The target is a globin domain-containing protein from Noctuidae, possibly a single domain of it: MGDKISRWWWGGNPDQKHEISGMTLKDVYNVQHSWKTINANPLDNGYLMFFRLFEVNPESKTFFKILDNARTETEMRDNVRFRAHVLNIMAALNNSIENLNKPEIVVVWMEKLGTAHRRSHVQERHFLIFKDVLVNILKNDLKLSEAVVKSWGRYVTFIYSYILPKLSS

The starting antibody Fv, with heavy (HC) and light (LC) chains each numbered sequentially: VH: EVQLQQSGAELVKPGSSVKISCKTSGDFFTYFDMNWVKQSHGKSLEWIGNIDPSKGETRYNQKFKGKATLTVDKSSSTAYIQLNSLTSEDSAVYYCARAAGSSSDSSFYYFAYWGQGTTLTVSS VL: DIVMTQSPASLSASVGDTVTITCRASEFIKNALTWYQQKQGGSPQLLVYAASKLADAVPSRFSGSGSGTQFSLKINRLQPEDFGTYYCQHNYNIPLAFGGGTKLEIK

This is the structural model for those sequences.
């Protein structure tokens, strides 16, 4: 009874992992649903992510040349180029998350993203720190449930499995 | 917020050993080298060494080899310095300091975060 | 090992003055030079990294300059809260080393 109703609700087995993404239908729902709330305020949540990242890893700010002359949060918020950059990153995340049901296109985008970072001096450990900053915010600032945070972990594992190999040729 | 909390002041006898702790708050302990710095006489600063918490690999200033041993406990996000065969010359304030960057670029290997310091007094 | 020579060892100045502290490396260190401020009773705090880049929240009246072996920290329009001890440090290679410090006293 409950298993058949659950499969109907999810449009299939909610616990079966997609062979490309390693995400279950439940994982996809958890990420997409929580993302809608995050993306209702994309600029504020984008700033929260980057300001936390810069606090945790001051080196990471130097990868953003547009911030060379901005040293405070107010100056960074007032920087129109940084604002556009934050919004562009949030839009790219939105495209990735909205297409998790057909992850083949997400793979292509993530490989391109990884290739684009080759000249940036950004290394694997900088991406891993960024992931842990995201998890910290989802858990402690946004107060998402442990199950939803774990689904986000699987999402990041998926996209990083295609980004990170492309950081080196 | 990144904070380094050190253990309290120590008053010890010559010839003994002491172990000073440095606990970091947060989930990022293994990404950054932990450094130890001695401040003698309230003025001079000396780099003792560092430890990579992920691998446990250490580097020492030659002056402190045999005097200091650096270790970590990943499960508690705590770094330690053990000082052996203490003399009055070891009386100082000891700081832990975290590297600001995780890369090998020397221009980013500076200390953005410092512990509050631990005063060690070695007296007979 | 690279030795950092910092001068002067102490300096007295009035509020509003401009002061300059110098640091010399015994060997070429590119721009791998950091400045710290230590107020009485506190830990060293980052002021300048990469010779000339101000740390976040550091007032713009502080500036660092130099490369190679010769470096300076300049403080314009000195404020009462600027007194304390200043240290340079190279981070070019191991062992890391600090300058001897400059005690800045405000009249």
């Amino acid at each position: 009874m409950g298993d058949k109703i659950s499969r109907w609700w999810w449009g299939g087995n909610p616990d079966q992992k997609h062979e490309i993404s390693g995400m279950t239908l439940k994982d996809v729902y958890n990420v997409q649903h929580s993302w809608k709330t995050i993306n209702a305020n994309p600029l504020d949540n984008g700033y929260l992510m980057f300001f936390r990242l810069f606090e945790v890893n001051p080196e990471s700010k130097t990868f953003f040349k547009i911030l060379d002359n901005a040293r405070t949060e107010t100056e960074m918020r007032d920087n129109v180029r940084f604002r556009a950059h934050v919004l562009n990153i949030m839009a790219a995340l939105n495209n990735s998350i909205e297409n998790l049901n057909k992850p083949e296109i997400v793979v292509v985008w993530m490989e391109k993203l990884g290739t684009a970072h080759r000249r940036s001096h950004v290394q694997e450990r900088h991406f891993l720190i960024f992931k842990d900053v995201l998890v910290n915010i989802l858990k402690n600032d946004l107060k998402l449930s442990e199950a939803v945070v774990k689904s986000w972990g699987r999402y990041v594992t998926f996209i990083y499995s295609y980004i990170l190999p492309k950081l080196s040729s | 917020e990144v904070q380094l909390q050190q253990s309290g002041a120590e008053l010890v006898k010559p010839g003994s050993s002491v172990k000073i702790s440095c606990k970091t708050s947060g989930d990022f302990f293994t990404y950054f080298d932990m450094n130890w710095v001695k401040q003698s006489h309230g003025k001079s600063l000396e780099w003792i060494g560092n430890i990579d918490p992920s691998k446990g690999e250490t580097r020492y200033n030659q002056k402190f080899k045999g005097k200091a041993t650096l270790t970590v406990d990943k499960s508690s996000s705590t770094a330690y310095i053990q000082l052996n065969s203490l003399t009055s010359e070891d009386s100082a304030v000891y700081y832990c300091a975290r590297a600001a960057g995780s890369s090998s670029d020397s221009s980013f290997y500076y200390f953005a975060y410092w512990g509050q310091g631990t005063t060690l007094t070695v007296s007979s | 090992d690279i030795v950092m020579t910092q001068s002067p060892a102490s300096l007295s100045a009035s509020v509003g003055d401009t002061v300059t502290i110098t640091c010399r490396a015994s060997e070429f260190i590119k721009n791998a030079l950091t400045w710290y401020q230590q107020k009485q009773g506190g830990s060293p705090q980052l002021l300048v990294y990469a010779a000339s880049k101000l740390a976040d929240a550091v007032p713009s009246r502080f500036s660092g300059s130099g490369s190679g072996t010769q470096f300076s920290l300049k403080i314009n329009r000195l404020q009462p809260e600027d007194f304390g001890t200043y240290y340079c440090q190279h981070n070019y290679n191991i062992p890391l080393a600090f300058g001897g410090g400059t005690k800045l006293e405000i009249k």

All structures and binding effects were computed rather than measured.

HC F32I with S103D was predicted to impair binding severely relative to the starting design. HC F32 had rested against target V56, N57 and I129, and HC S103 had hydrogen-bonded to target E59. The variant could not be placed reliably, perhaps because aspartate brought a negative charge beside that glutamate.

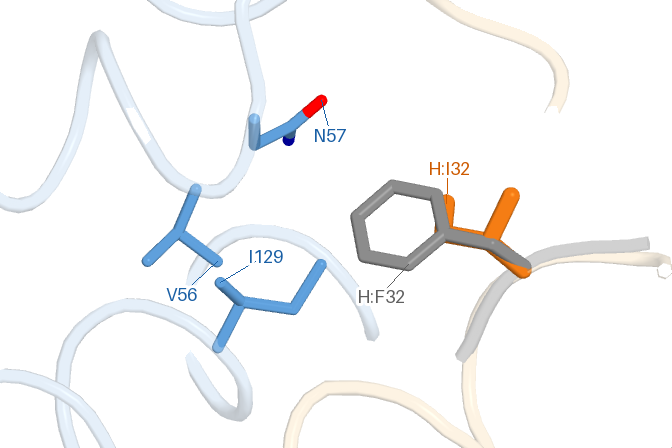
HC F32I near target V56, N57 and I129, with the old side chain in gray, the new in orange and target residues in blue. Here and below, any dashes link polar atoms that lie close in one sampled model; the description keeps to bonds found in a majority of the models.

The variant with HC Y31A and F108W scored far below the starting design, and its position was uncertain. Alanine could replace neither the tyrosine's packing on target L128, I129 and D132 nor its hydrogen bond to D132. Tryptophan may also have been too bulky where HC F108 had met target E59 and T62.

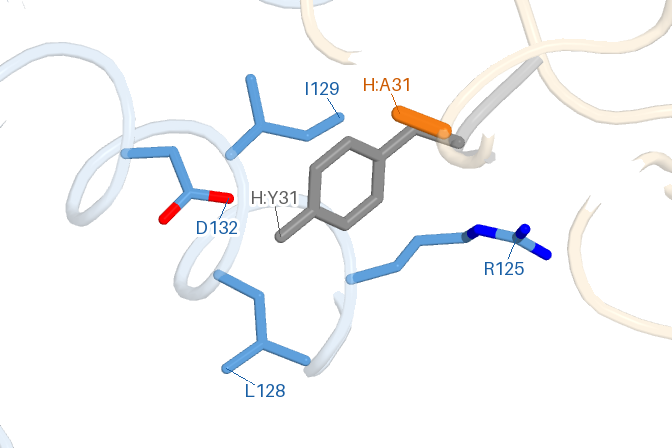
HC Y31A near target L128, I129 and D132.

With HC Y31E, HC Y113R and LC L54W, the modelled interface deteriorated sharply, leaving no dependable pose. Glutamate may have been repelled by target D132. The other changes disturbed a hydrogen bond from HC Y113 to the backbone of target E55 and the packing of LC L54 on target R71.

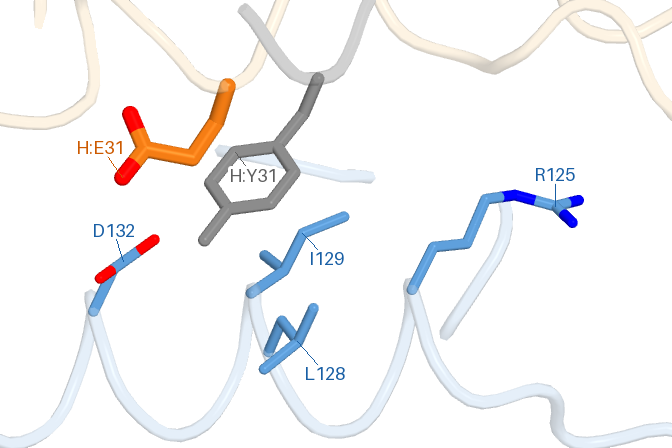
HC Y31E near target L128, I129 and D132.

A variant carrying HC Y31N, S102G and Y110H was predicted to bind much more weakly and found no clear placement. Asparagine can hydrogen-bond but lacks tyrosine's reach and surface. Glycine may have loosened the loop where the HC S102 backbone had bonded to target E59 and R125. HC Y110 had only grazed target P58.

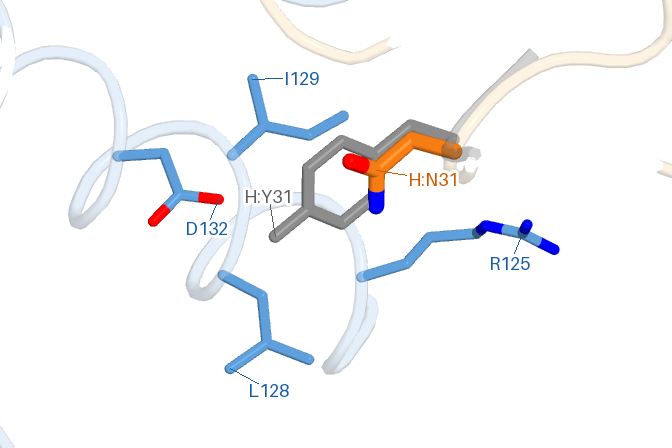
HC Y31N near target L128, I129 and D132.

HC F32Y with LC A55L also scored far below the starting design. Tyrosine added a hydroxyl to the ring lying against target V56, N57 and I129, while leucine enlarged a residue whose backbone had bonded to target R71. Without a reliable pose, neither could be singled out.

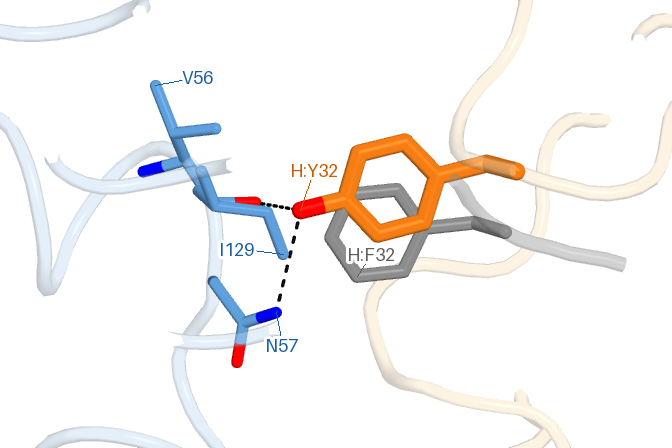
HC F32Y near target V56, N57 and I129.

Combining HC S102Q with LC A55H improved the modelled interface and gave the best design so far. The binder shifted. HC Q102 made a backbone hydrogen bond to target N57 in place of the serine's bonds to E59 and R125, and LC H55 only brushed target R71. HC F28 gained packing on target R52 and N136, HC Y31 traded target L128 for V56, and HC R98 lost its bond to that valine's backbone. The benefit may have come from the overall fit, since neither new side chain made an obvious strong contact.

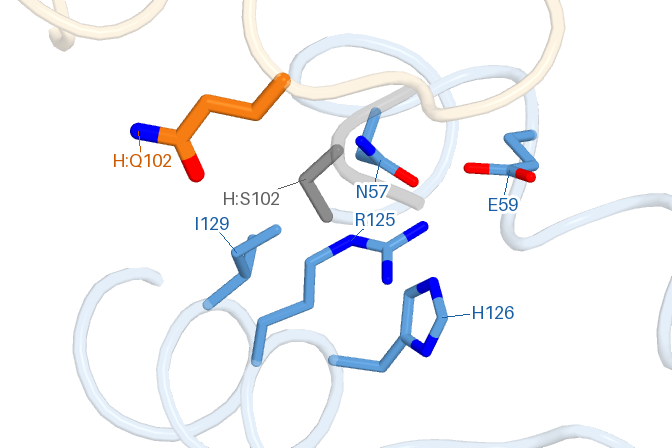
HC S102Q near target N57, E59 and R125.

Adding HC Y31G, HC F32R and LC D56E to this design was predicted to impair binding greatly, and the pose became uncertain. Both aromatic rings had touched target V56, and replacing them with glycine and a charged side chain plausibly left that hydrophobic spot poorly covered. LC D56, lengthened here, had bonded to target R71 through its backbone.

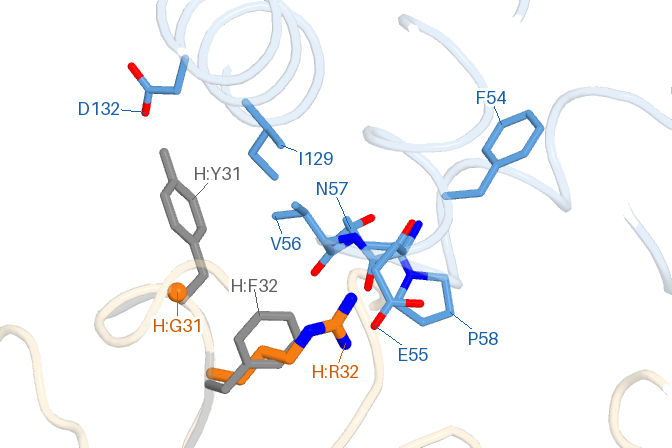
HC Y31G and F32R near target V56, I129 and D132.

HC F32L, HC R98K and LC H55T together scored far below the best design so far, with no trustworthy placement. Leucine kept the hydrophobic character facing target V56, and lysine kept the charge with which HC R98 had formed a salt bridge to target E55. Shape may therefore have mattered too, although the change at LC H55, at the fringe of target R71, could have contributed.

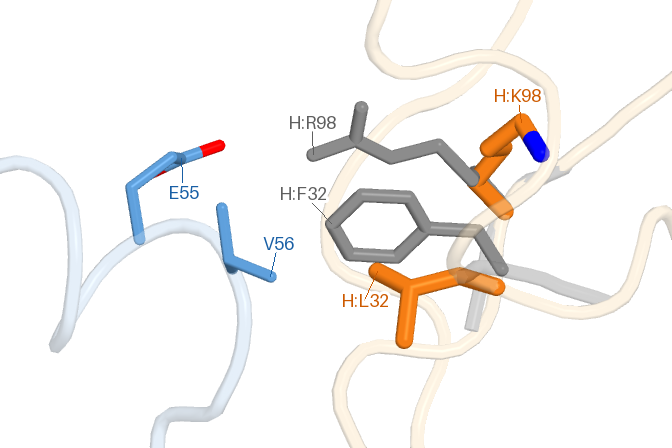
HC F32L and R98K near target E55 and V56.

The modelled interface deteriorated badly with HC F28H, Y31L and F108Y, and no pose was well supported. HC F28 had spanned target R52, V56, D132, V133 and N136, a patch that the smaller, more polar histidine probably suited less. Leucine could not keep the HC Y31 hydrogen bond to target D132, and HC Y108 added a hydroxyl near target P58, E59 and T62.

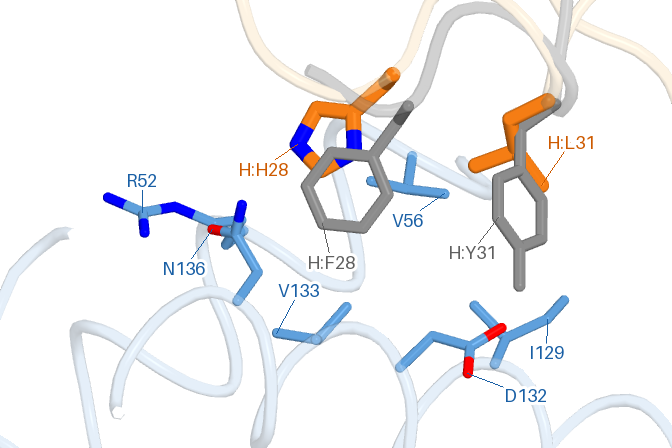
HC Y31L and F28H near target V56, I129, D132 and V133.

Much weaker binding was predicted for HC F28L, F32L and A100F, again without a settled pose. Two rings disappeared from around target V56, while a new one appeared where HC A100 had lightly touched target P58. Lost packing and crowding were both possible causes.

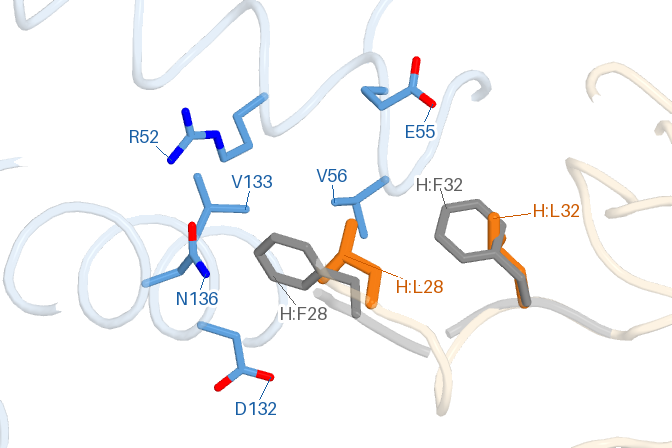
HC F28L and F32L near target V56, D132 and V133.

HC A100L, S104R and F108L scored far below the best design so far and could not be positioned with confidence. HC S104 had hydrogen-bonded to target E59 and R125, so arginine offered attraction to one but repulsion from the other. The leucines also reshaped the surface facing target P58, which may have spoiled the fit.

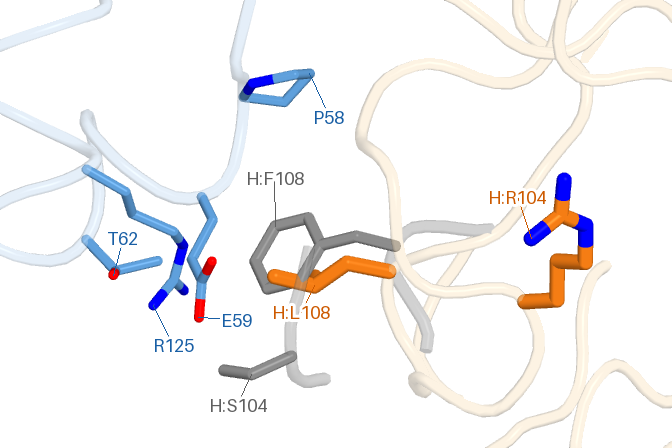
HC S104R and F108L near target P58, E59, T62 and R125.

LC D56V with N91S was predicted to bind more weakly. LC V56 kept the backbone hydrogen bond to target R71, LC H55 gained one, and LC position 91 had no consistent target contact before or after. These contacts did not explain the decline.

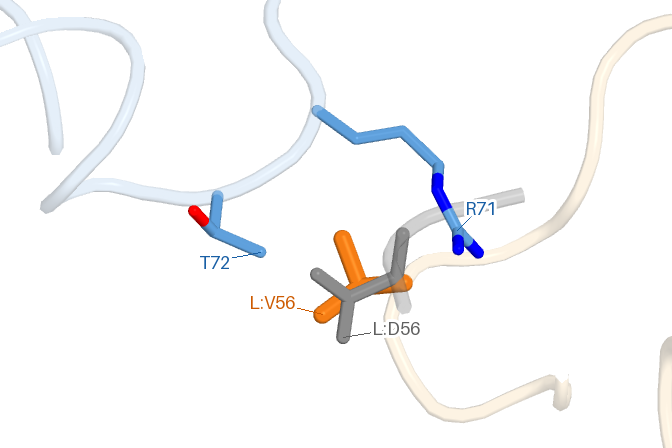
LC D56V near target R71 and T72.

HC T30K, HC Q102S and LC D56V together were predicted to improve binding, and this variant became the best design so far. The restored HC S102 hydrogen-bonded to target E59 and R125. LC V56 kept its backbone bond to target R71 and packed against T72, while HC K30, previously out of steady contact, just reached target D132. Several starting contacts returned, including HC Y31 on target L128 and the HC R98 bond to the target V56 backbone, though HC F28 left target R52 and N136. The added bonds and packing plausibly helped, but no change was tested alone.

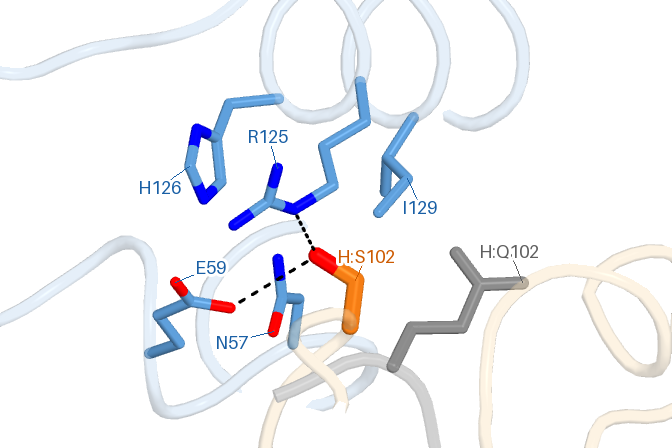
HC Q102S near target N57, E59 and R125.

On this new background, the modelled interface deteriorated steeply with HC A100Q, S102E and S103D. HC E102 formed a salt bridge with target R125, and HC Q100 bonded to target N57. However, all three positions lost their hydrogen bonds to target E59, HC D103 disengaged, and LC V56 lost its bond to target R71. Two acids near target E59 probably cost more than the salt bridge returned.

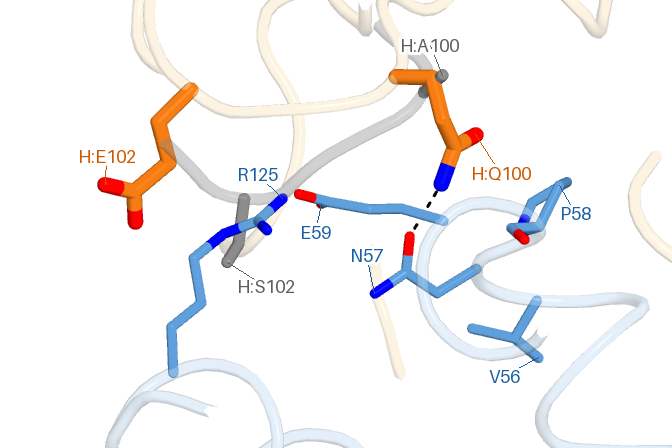
HC S102E and A100Q near target N57, E59 and R125.

HC Y31F, A100P and G101V were predicted to impair binding heavily and gave no credible pose. Phenylalanine lacked the hydroxyl for bonding to target D132. Proline, with no backbone NH, may have broken the main-chain bond between HC A100 and target E59, and valine may have stiffened the loop beside target N57 and E59.

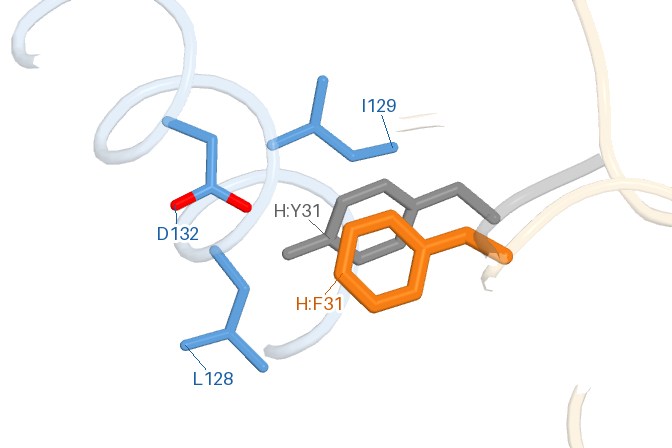
HC Y31F near target L128, I129 and D132.

The variant with HC F28L and Y31Q scored far below the best design so far. HC Q31 still hydrogen-bonded to target D132 but no longer packed on L128 or D132, and HC L28 exchanged target V133 for I129. HC F32 slipped from target V56 to I129, and HC A100 lost its backbone bond to target E59. Keeping the D132 bond was apparently insufficient without the two rings.

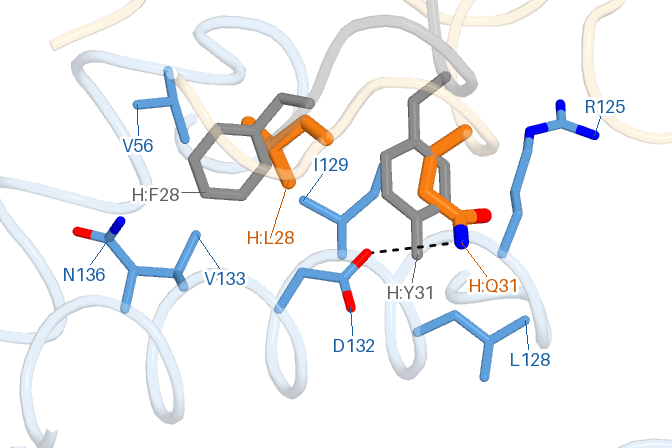
HC F28L and Y31Q near target V56, L128, I129, D132 and V133.

The best design overall carried HC T30K, LC A55H and LC D56V and scored far above the start, with moderate confidence in its modelled interface: VH: EVQLQQSGAELVKPGSSVKISCKTSGDFFKYFDMNWVKQSHGKSLEWIGNIDPSKGETRYNQKFKGKATLTVDKSSSTAYIQLNSLTSEDSAVYYCARAAGSSSDSSFYYFAYWGQGTTLTVSS VL: DIVMTQSPASLSASVGDTVTITCRASEFIKNALTWYQQKQGGSPQLLVYAASKLHVAVPSRFSGSGSGTQFSLKINRLQPEDFGTYYCQHNYNIPLAFGGGTKLEIK

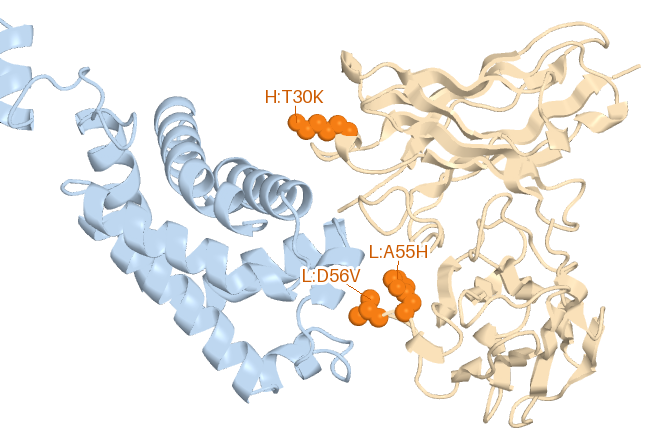
The final complex, with the target in pale blue, the binder in pale orange and the changed side chains as orange spheres.

The predictions favor aromatic cover over target V56, L128, I129 and V133, supplied by HC F28, Y31 and F32, with the tyrosine also bonding to target D132. Around target P58, E59 and R125, they favor a small HC A100 and neutral hydrogen-bonding serines at HC 102 and 103, flanked by HC F108, although glutamine at HC 102 was accommodated in a shifted pose. HC R98 and Y113 engage the backbone of target V56 and E55. Target R71 is held by LC L54 packing and by backbone bonds from LC H55, V56 and V58, with LC V56 also covering target T72.

The predictions argue against replacing the three CDR-H1 rings, enlarging HC A100, or placing acids beside target E59 and D132. Because every variant combined changes, these preferences remain inferences.